The target is an RNA-binding S4 domain-containing protein from Acetobacteraceae.

Target sequence: MSRRGARDVVGPREEAPQAQRLDLWLWHARFARSRNDCAEFIAAGQVRINRQRTVKAHAQVHLDDVLTLPSPDRRSVMVIRVAGFARRREGASAARMLYDVIPEIDEKHHT

The binder is a nanobody, starting from: DVQLVESGGGLVQAGGSLRLSCAASGFTSRRFADYWGRQAPGKGREWVSGIDSRDGSTAYASSVKGRFTISRDNAKNTLYLQMNNLKPEDTALYYCARVDLYGDDDLPSSIEHWGQGTQVTVSS

A model of the two together, with the target as the first chain:
């Protein structure tokens, strides 16, 4: 039994469906002014994907991954869930749709 | 003393329409992005739509594309959300938010201003 059909060479599917390079995703989501700036703070170890530090700008980001990283203005640390991927860098409103902010861990204490 | 005040919510049958408004006052920046978000009972917040003040470009969550339309009236400093073909899963507290943008490339400030919300309930 063979799996699959023969596929025409249609070219790669536009937009790898569920993944994108970390530096590119951060650029699209407007976490820095340039893709180079994204690569720099990745290399500095300021980004975690699912709790694991990564220094590789080409690391893959998938839907629902949880990132820990500096805020765009670098004044705080954010925890976010990847909610989407863009094909290009668009305006701030579109960029904000690419992730959800996860509230801080404050679950245990309600007095 | 910035303020965002939502209105226009209510009870509507599935398939119906509502138009939400968000009046902004006290803001001085001319570069910002405005958003509609919503929170359904027992769920986290989600962003629904946004619009940039500078060029008016818009974005929509996939769940509302083609059904919801965001717009602004700059003279009234008022944000709108036209919601058509409403579904029970659209039931939520709808709130608006504003984020000031900074720098030549409009990076978002970490400070977001939020309204208190207006309830939309869609009955089946």
């Amino acid at each position: 039994m063979s799996r699959r059909g023969a596929r025409d060479v249609v070219g790669p599917r536009e937009e790898a469906p569920q993944a994108q390079r970390l530096d590119l995703w951060l650029w699209h989501a407007r976490f820095a002014r340039s893709r180079n700036d994204c690569a720099e703070f990745i290399a500095a170890g300021q980004v975690r994907i699912n709790r694991q530090r990564t220094v590789k700008a080409h690391a893959q980001v998938h839907l629902d991954d949880v990132l820990t990283l500096p805020s765009p203005d670098r004044r705080s640390v954010m925890v976010i869930r990847v909610a989407g991927f863009a094909r290009r860098r668009e305006g701030a409103s579109a960029a904000r749709m690419l992730y959800d902010v996860i509230p801080e861990i404050d679950e245990k204490h309600h007095t | 003393d910035v303020q965002l005040v939502e209105s226009g919510g209510g009870l509507v049958q599935a398939g119906g329409s509502l138009r939400l408004s968000c009046a902004a006052s006290g803001f001085t920046s001319r570069r910002f992005a405005d958003y509609w978000g919503r929170q359904a009972p027992g769920k986290g917040r989600e962003w629904v739509s946004g619009i940039d003040s500078r060029d008016g470009s818009t974005a929509y969550a996939s769940s509302v594309k083609g059904r919801f339309t965001i717009s602004r009236d700059n003279a009234k400093n008022t944000l709108y959300l036209q919601m058509n073909n409403l579904k029970p899963e659209d039931t939520a507290l709808y709130y608006c938010a504003r984020v000031d943008l900074y720098g030549d490339d409009d990076l978002p400030s970490s400070i977001e201003h939020w309204g208190q919300g207006t309830q939309v309930t869609v009955s089946s």

The site mixes charged target residues, such as Arg33, Asp73 and Arg96, with nonpolar ones, such as Pro72, Ala92 and Met97. The nanobody meets it with its three binding loops, CDR1 to CDR3, and part of its framework. Numbering is sequential along each chain.

All structures and binding effects here are computed, with none measured. Every mutation is in the binder, and each mutant is compared with the baseline, the best design so far.

## Mutant 1

Problem: How do Ala33 to Leu, Tyr35 to Leu and Ser109 to Arg affect binding?

Solution: Favourably. Predicted binding improves, and this becomes the baseline. In CDR1, Ala33 only grazes target Ala92, whereas the larger Leu33 rests against target Ala92, Ser93 and Arg96. Leu35 gives up tyrosine's hydrogen bond to the target backbone, and Arg109 in CDR3 makes only glancing contacts. The binder shifts, its framework Arg45 forming a salt bridge with target Asp100 and its Trp47 a hydrogen bond to the backbone of target Tyr99. Fuller packing may help, but no single mutation can take the credit.

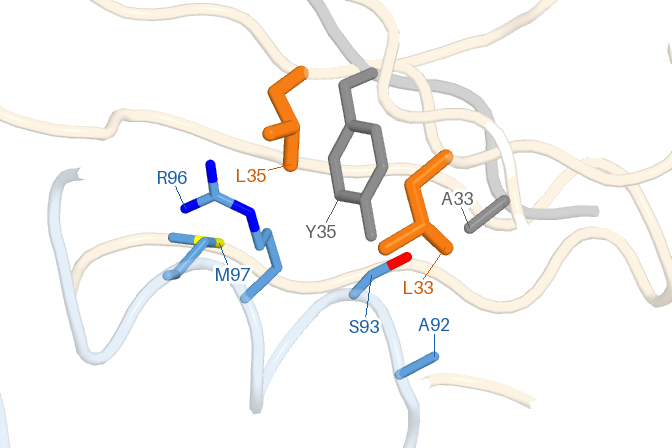
Tyr35 to Leu and Ala33 to Leu, with old side chains gray, new ones orange, and target Ala92, Ser93, Arg96 and Met97 blue. The close-ups each come from a single predicted structure, whose polar contacts are dashed; the text counts only contacts that most of the models share.

## Mutant 2

Problem: Before ordering Ile111 to Ser with Glu112 to Gln, should we expect them to hurt binding?

Solution: No, they are predicted to help, and both join the baseline. In CDR3, Glu112 forms a salt bridge with target Arg96 but lies near the negative target Asp100. Neutral Gln112 hydrogen-bonds to that arginine and packs against target Val101, plausibly avoiding the repulsion. Position 111 has no lasting contact in either form.

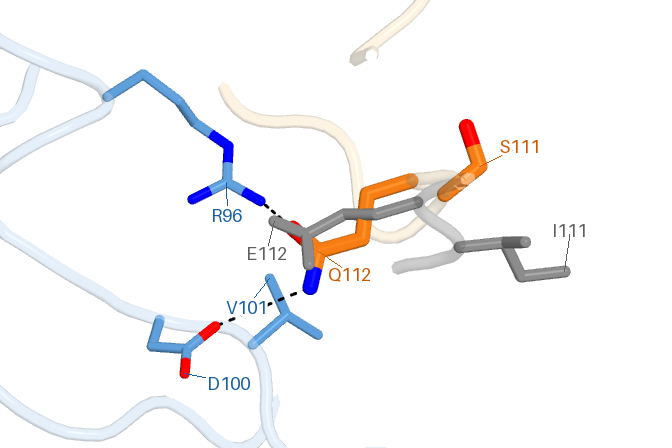
Glu112 to Gln and Ile111 to Ser, with target Arg96, Asp100 and Val101 and the old binder overlaid on the new pose.

## Mutant 3

Problem: What is your call on Leu33 to Ala, Arg109 to Ser and Ser110 to Leu: keep, cut or indifferent?

Solution: Cut; modelled binding worsens. Ala33 retains target Ser93 but loses target Ala92 and Arg96, and Ser109 drops arginine's light contacts. Leu110 gains packing against target Ser76 and Met78 as the binder shifts, apparently too little to compensate.

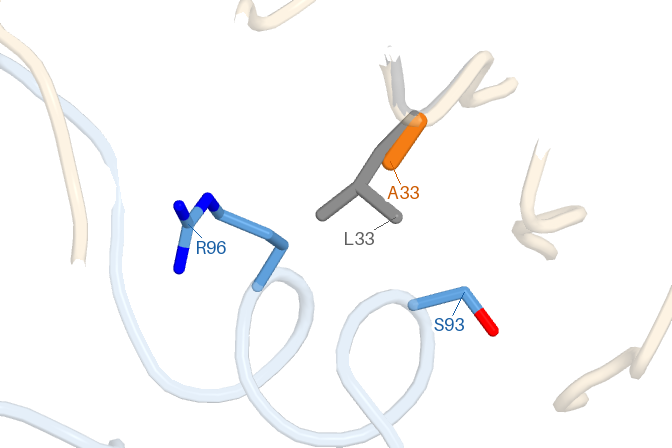
Leu33 to Ala near target Ser93 and Arg96, with the old binder overlaid.

## Mutant 4

Problem: How would you characterise Thr58 to Ile with Ala59 to Arg?

Solution: Very unfavourable: predicted binding suffers greatly. In CDR2, little Ala59 fits against target Ser93 and Ala94, while Thr58 brushes target Arg7. Neither replacement holds a contact, and the shifted binder loses its Trp47 hydrogen bond. Arginine may be too bulky for this close approach.

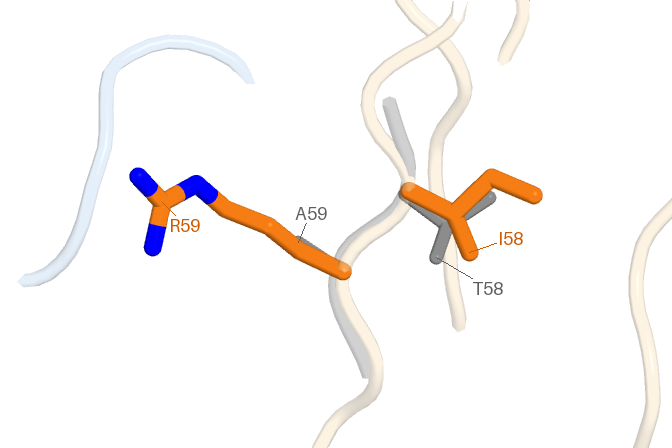
Ala59 to Arg and Thr58 to Ile, with the old binder overlaid and no target residue near enough to draw.

## Mutant 5

Problem: Would Ala59 to Glu with Arg109 to Tyr hurt binding?

Solution: Yes, computed binding suffers badly. The binder adopts a different pose, with Glu59 merely skimming target Gly91 and Ser93, although Tyr109 lies against target Pro72 and Asp73. Both charges at position 59 have now accompanied large losses, suggesting that size matters, though neither is tested alone.

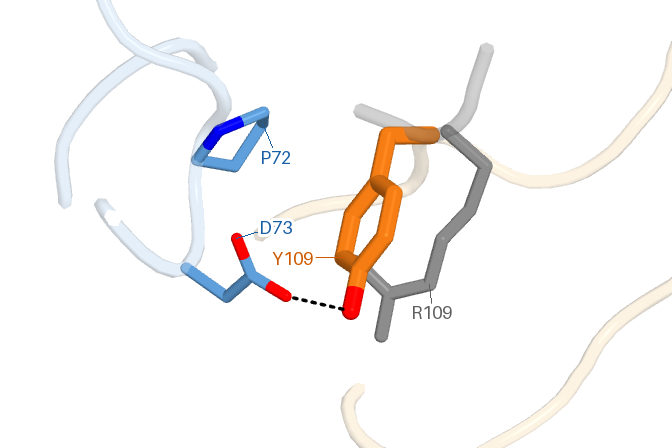
Arg109 to Tyr beside target Pro72 and Asp73.

## Mutant 6

Problem: Keep, cut or indifferent: Ile51 to Gln, Arg54 to Glu and Gln112 to Asp?

Solution: Cut; predicted binding weakens. Asp112 forms a salt bridge with target Arg96 but, perhaps because it is shorter, lacks glutamine's packing against target Val101. In CDR2, position 51 still grazes target Ser93, and position 54 loses its faint touch on target Ala92. A shift also separates binder Asp106 from target Arg30.

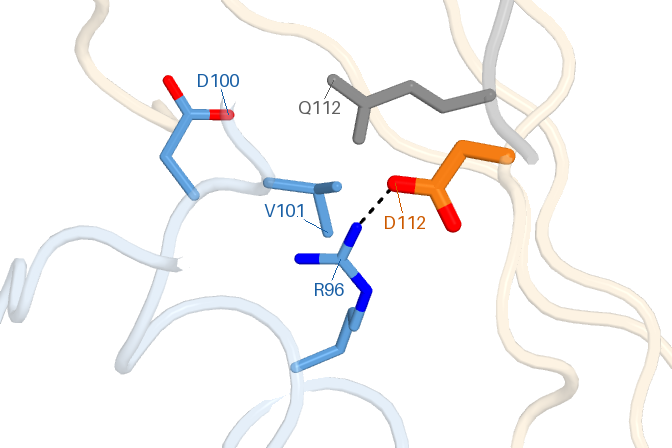
Gln112 to Asp with target Arg96, Asp100 and Val101.

## Mutant 7

Problem: What is the effect of Gly50 to Ala, Asp52 to His and Arg109 to Tyr?

Solution: Strongly unfavourable: binding is expected to be far worse. In the baseline's CDR2, Gly50 lightly touches target Ser93 and Met97, and the Asp52 backbone hydrogen-bonds to that serine. Larger residues might crowd this spot, but the mutant cannot be placed reliably, so there are no new contacts to explain the loss.

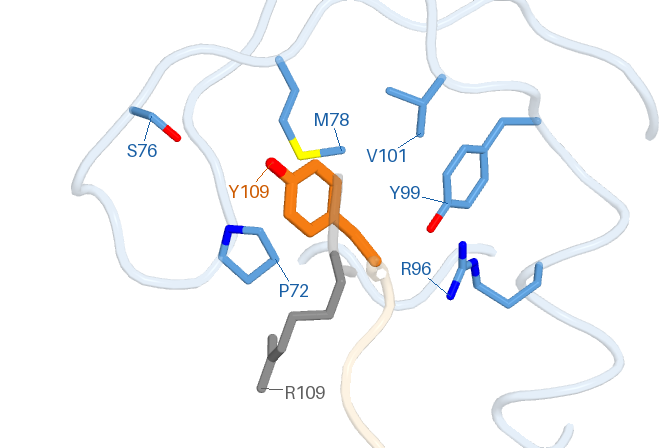
Arg109 to Tyr with target Pro72, Ser76, Met78, Arg96, Tyr99 and Val101.

## Mutant 8

Problem: If Leu35 to Tyr, Pro108 to Phe and Ser110 to Leu go on the order sheet, will binding suffer?

Solution: Yes, severely, according to the prediction. Tyr35 gains hydrogen bonds to the target backbone, and Leu110 meets target Met78. However, Pro108 in CDR3 nestles against target Arg30, Phe31 and Pro72, whereas Phe108 sits against target Ala92, Arg96 and Tyr99. The binder shifts, and its Leu33 leaves target Ser93. The added bulk may buy new contacts at the expense of overall fit.

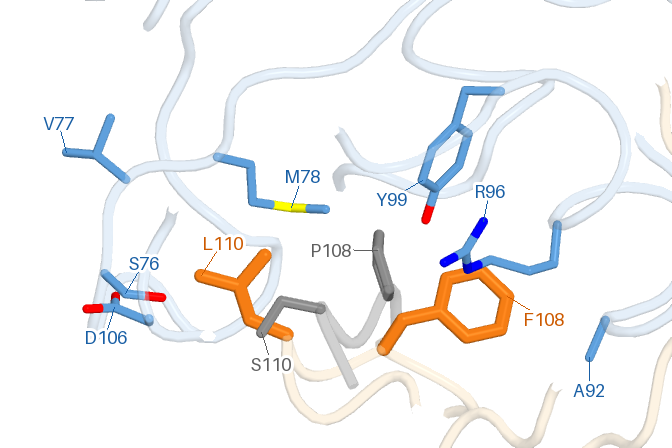
Pro108 to Phe and Ser110 to Leu among target residues including Met78, Ala92, Arg96 and Tyr99.

## Mutant 9

Problem: What is the call on Leu33 to Glu, Leu35 to Tyr and Asp55 to Gly?

Solution: Cut; modelled binding falls sharply. In a different pose, Glu33 hydrogen-bonds to target Ser93 but lacks leucine's packing against target Ala92 and Arg96. Tyr35 leans on target Ser93 and Met97, and position 55 has no steady contact either way. A carboxylate is costly to remove from water, which may make it a poor substitute for leucine.

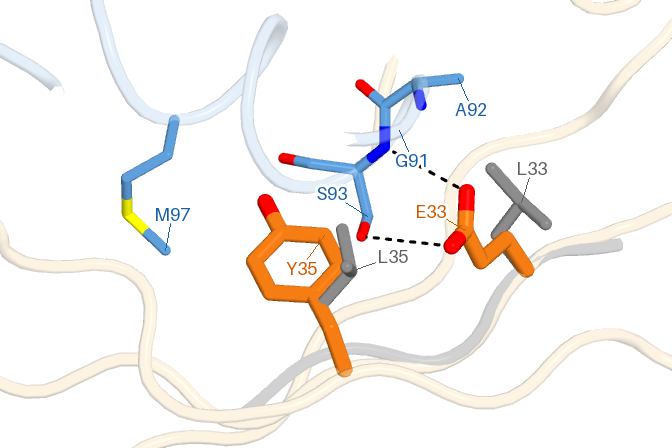
Leu33 to Glu and Leu35 to Tyr near target Gly91, Ala92, Ser93 and Met97, with the old binder overlaid.

## Mutant 10

Problem: How does binding respond to Leu33 to Glu, Thr58 to Tyr and Arg109 to Met?

Solution: Very unfavourably, with a large predicted loss. The pose changes, and Glu33 again holds only target Ser93. Tyr58 finds no steady partner, while Met109 settles against target Pro72 and Asp73. Seeing the same pattern with different companions strengthens the suspicion against Glu33.

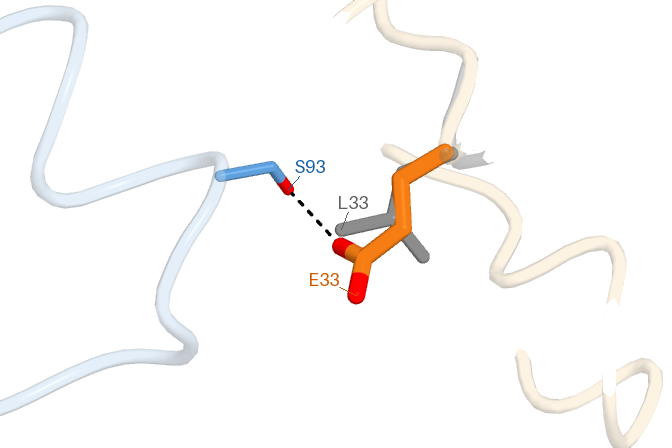
Leu33 to Glu beside target Ser93, with the old binder overlaid.

## Mutant 11

Problem: Before we order Ser29 to Phe, Ile51 to Arg and Gln112 to Glu, do they hurt binding?

Solution: No, predicted binding improves, and all three enter the baseline. Glu112 regains the salt bridge to target Arg96 while keeping glutamine's packing against target Val101. Position 29 in CDR1 still has no steady contact, and position 51 still just brushes target Ser93. As the binder shifts, CDR2 loses contacts with that serine, but binder Asp104 and Asp106 both form salt bridges with target Arg33. This charge pairing may explain the gain, though which mutation brings it about is unclear.

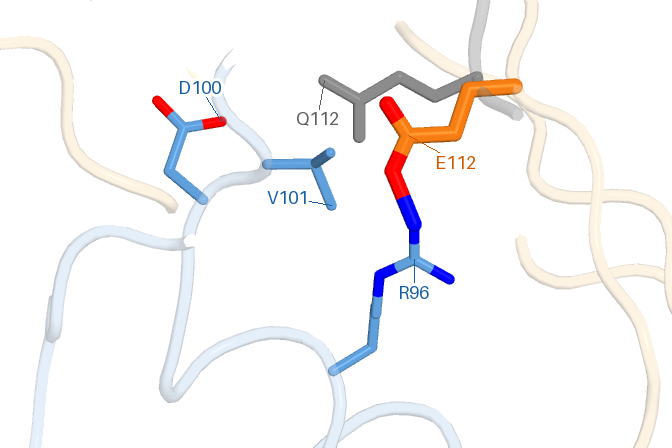
Gln112 to Glu with target Arg96, Asp100 and Val101.

## Mutant 12

Problem: Asp106 to Gly with Ser110 to Pro: keep, cut or indifferent?

Solution: Cut; computed binding is far worse. Gly106 has no side chain to replace aspartate's packing and salt bridge with target Arg33, and binder Asp104 and Leu107 lose their hold on that arginine too. Pro110 gains contact with target Val101. Glycine loosens a backbone and proline constrains it, so together they may reshape CDR3.

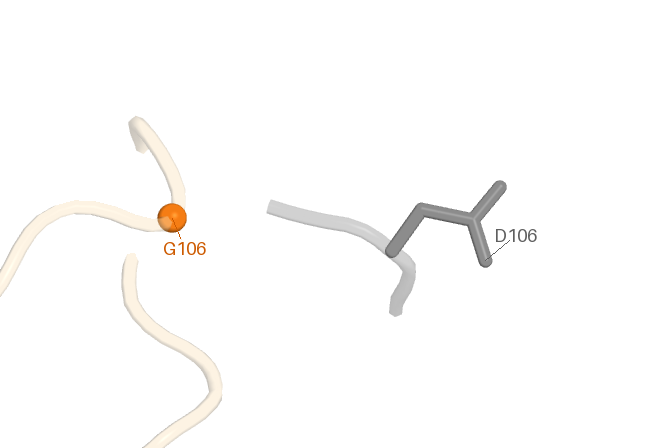
Asp106 to Gly, with the old binder overlaid and no target residue near enough to draw.

## Mutant 13

Problem: How would you describe the effect of Leu33 to Glu with Arg54 to Ala?

Solution: Highly unfavourable: predicted binding drops steeply. Glu33 once more keeps only target Ser93, in a different pose. Position 54 has no steady contact before or after, making this the clearest suggestion that position 33 needs nonpolar packing.

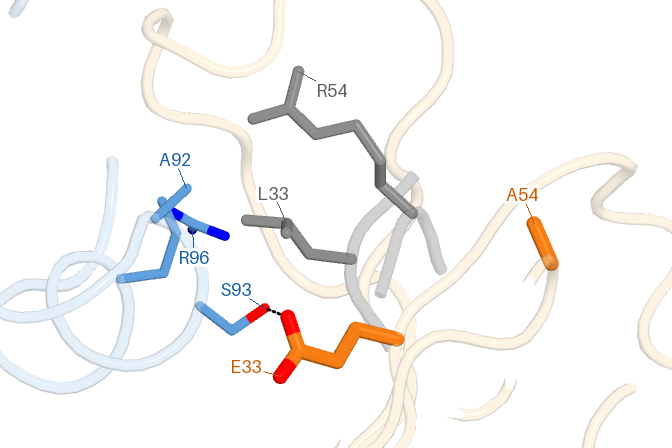
Leu33 to Glu and Arg54 to Ala with target Ala92, Ser93 and Arg96.

## Mutant 14

Problem: Would ordering Arg109 to Asn with Ser110 to His cost any binding?

Solution: Yes, modelled binding suffers. In this baseline, Arg109 lies along target Asp73 and Arg75. The shorter Asn109 holds neither, and His110 only grazes target Met78. Arginine's reach may be worth more than any repulsion from target Arg75.

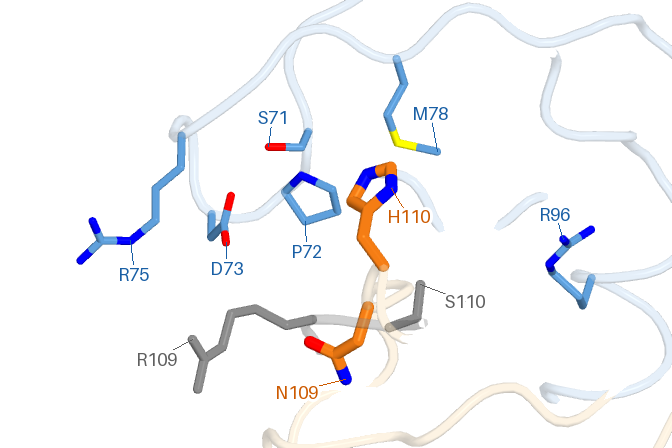
Arg109 to Asn and Ser110 to His among target residues including Asp73, Arg75 and Met78.

## Mutant 15

Problem: What is your verdict on Leu33 to Ala, Leu35 to Tyr and Arg109 to Ala?

Solution: Cut; predicted binding worsens greatly. Ala33 loses target Ala92 and Arg96, and Ala109 loses target Asp73 and Arg75. Tyr35 packs against target Ser93 and Arg96 in the shifted pose, apparently without making up for the two shortened side chains.

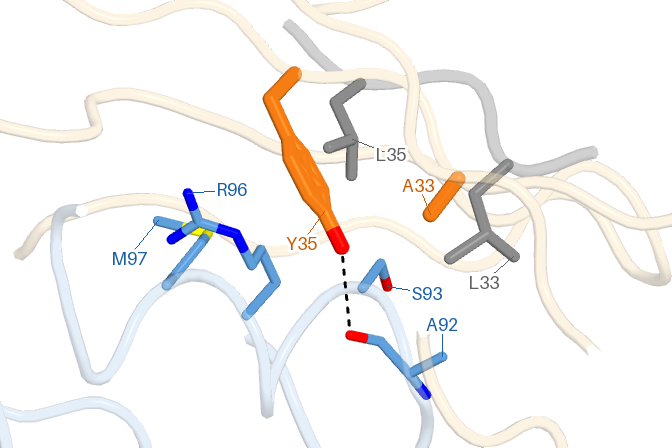
Leu35 to Tyr and Leu33 to Ala with target Ala92, Ser93, Arg96 and Met97.

## Mutant 16

Problem: What do Asp104 to Gln, Pro108 to Thr and Arg109 to Tyr do to binding?

Solution: They are unfavourable: computed binding declines. Neutral Gln104 loses the salt bridge to target Arg33, as does binder Asp106, although binder Asp105 picks one up. Thr108 touches target Pro72 only lightly, much as proline does, and Tyr109 merely brushes target Asp73. Weaker charge pairing and looser packing may both contribute.

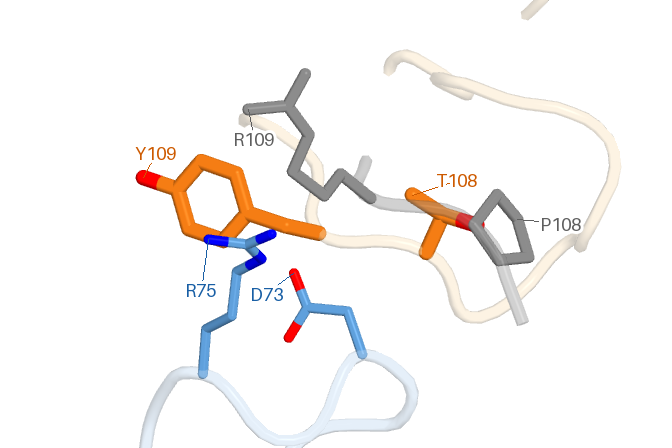
Arg109 to Tyr and Pro108 to Thr near target Asp73 and Arg75.

## What the target wants

The best design is mutant 11, predicted to bind far better than the start. It carries Ser29 to Phe, Ala33 to Leu, Tyr35 to Leu, Ile51 to Arg, Ser109 to Arg and Ile111 to Ser.

Final sequence: DVQLVESGGGLVQAGGSLRLSCAASGFTFRRFLDLWGRQAPGKGREWVSGRDSRDGSTAYASSVKGRFTISRDNAKNTLYLQMNNLKPEDTALYYCARVDLYGDDDLPRSSEHWGQGTQVTVSS

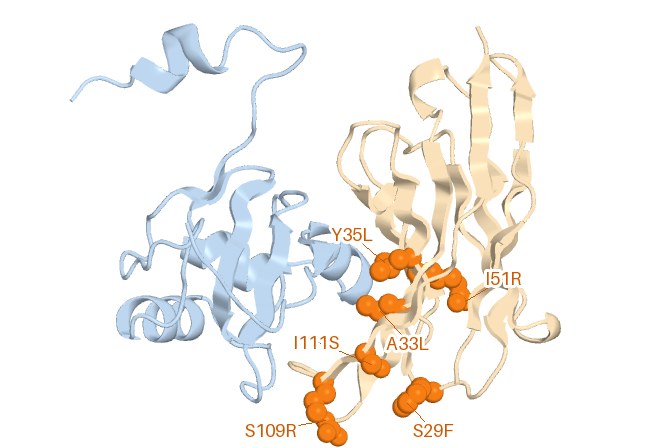
The final complex, with the target pale blue, the binder pale orange and side chains that differ from the start as orange spheres.

Because mutations always come in groups, preferences at single positions are inferences. The predictions favour leucine at binder position 33, spanning target Ala92, Ser93 and Arg96, and a small residue at 59 against target Ala94. The framework contributes too, with binder Arg45 pairing with target Asp100 and binder Trp47 engaging target Met97 and Tyr99.

In CDR3, they favour acidic residues at 104 and 106 around target Arg33, leucine at 107 against target Phe31, Ala32 and Pro72, and a long arginine at 109. Position 112 seems best served by glutamate or glutamine, which can reach both target Arg96 and Val101.

The predictions argue against alanine or glutamate at binder position 33, long charged residues at 59, and combinations that restore Tyr35, replace Pro108 or enlarge Ser110. They tend to favour preserving the packing and salt bridges across the whole site over adding a contact in one corner.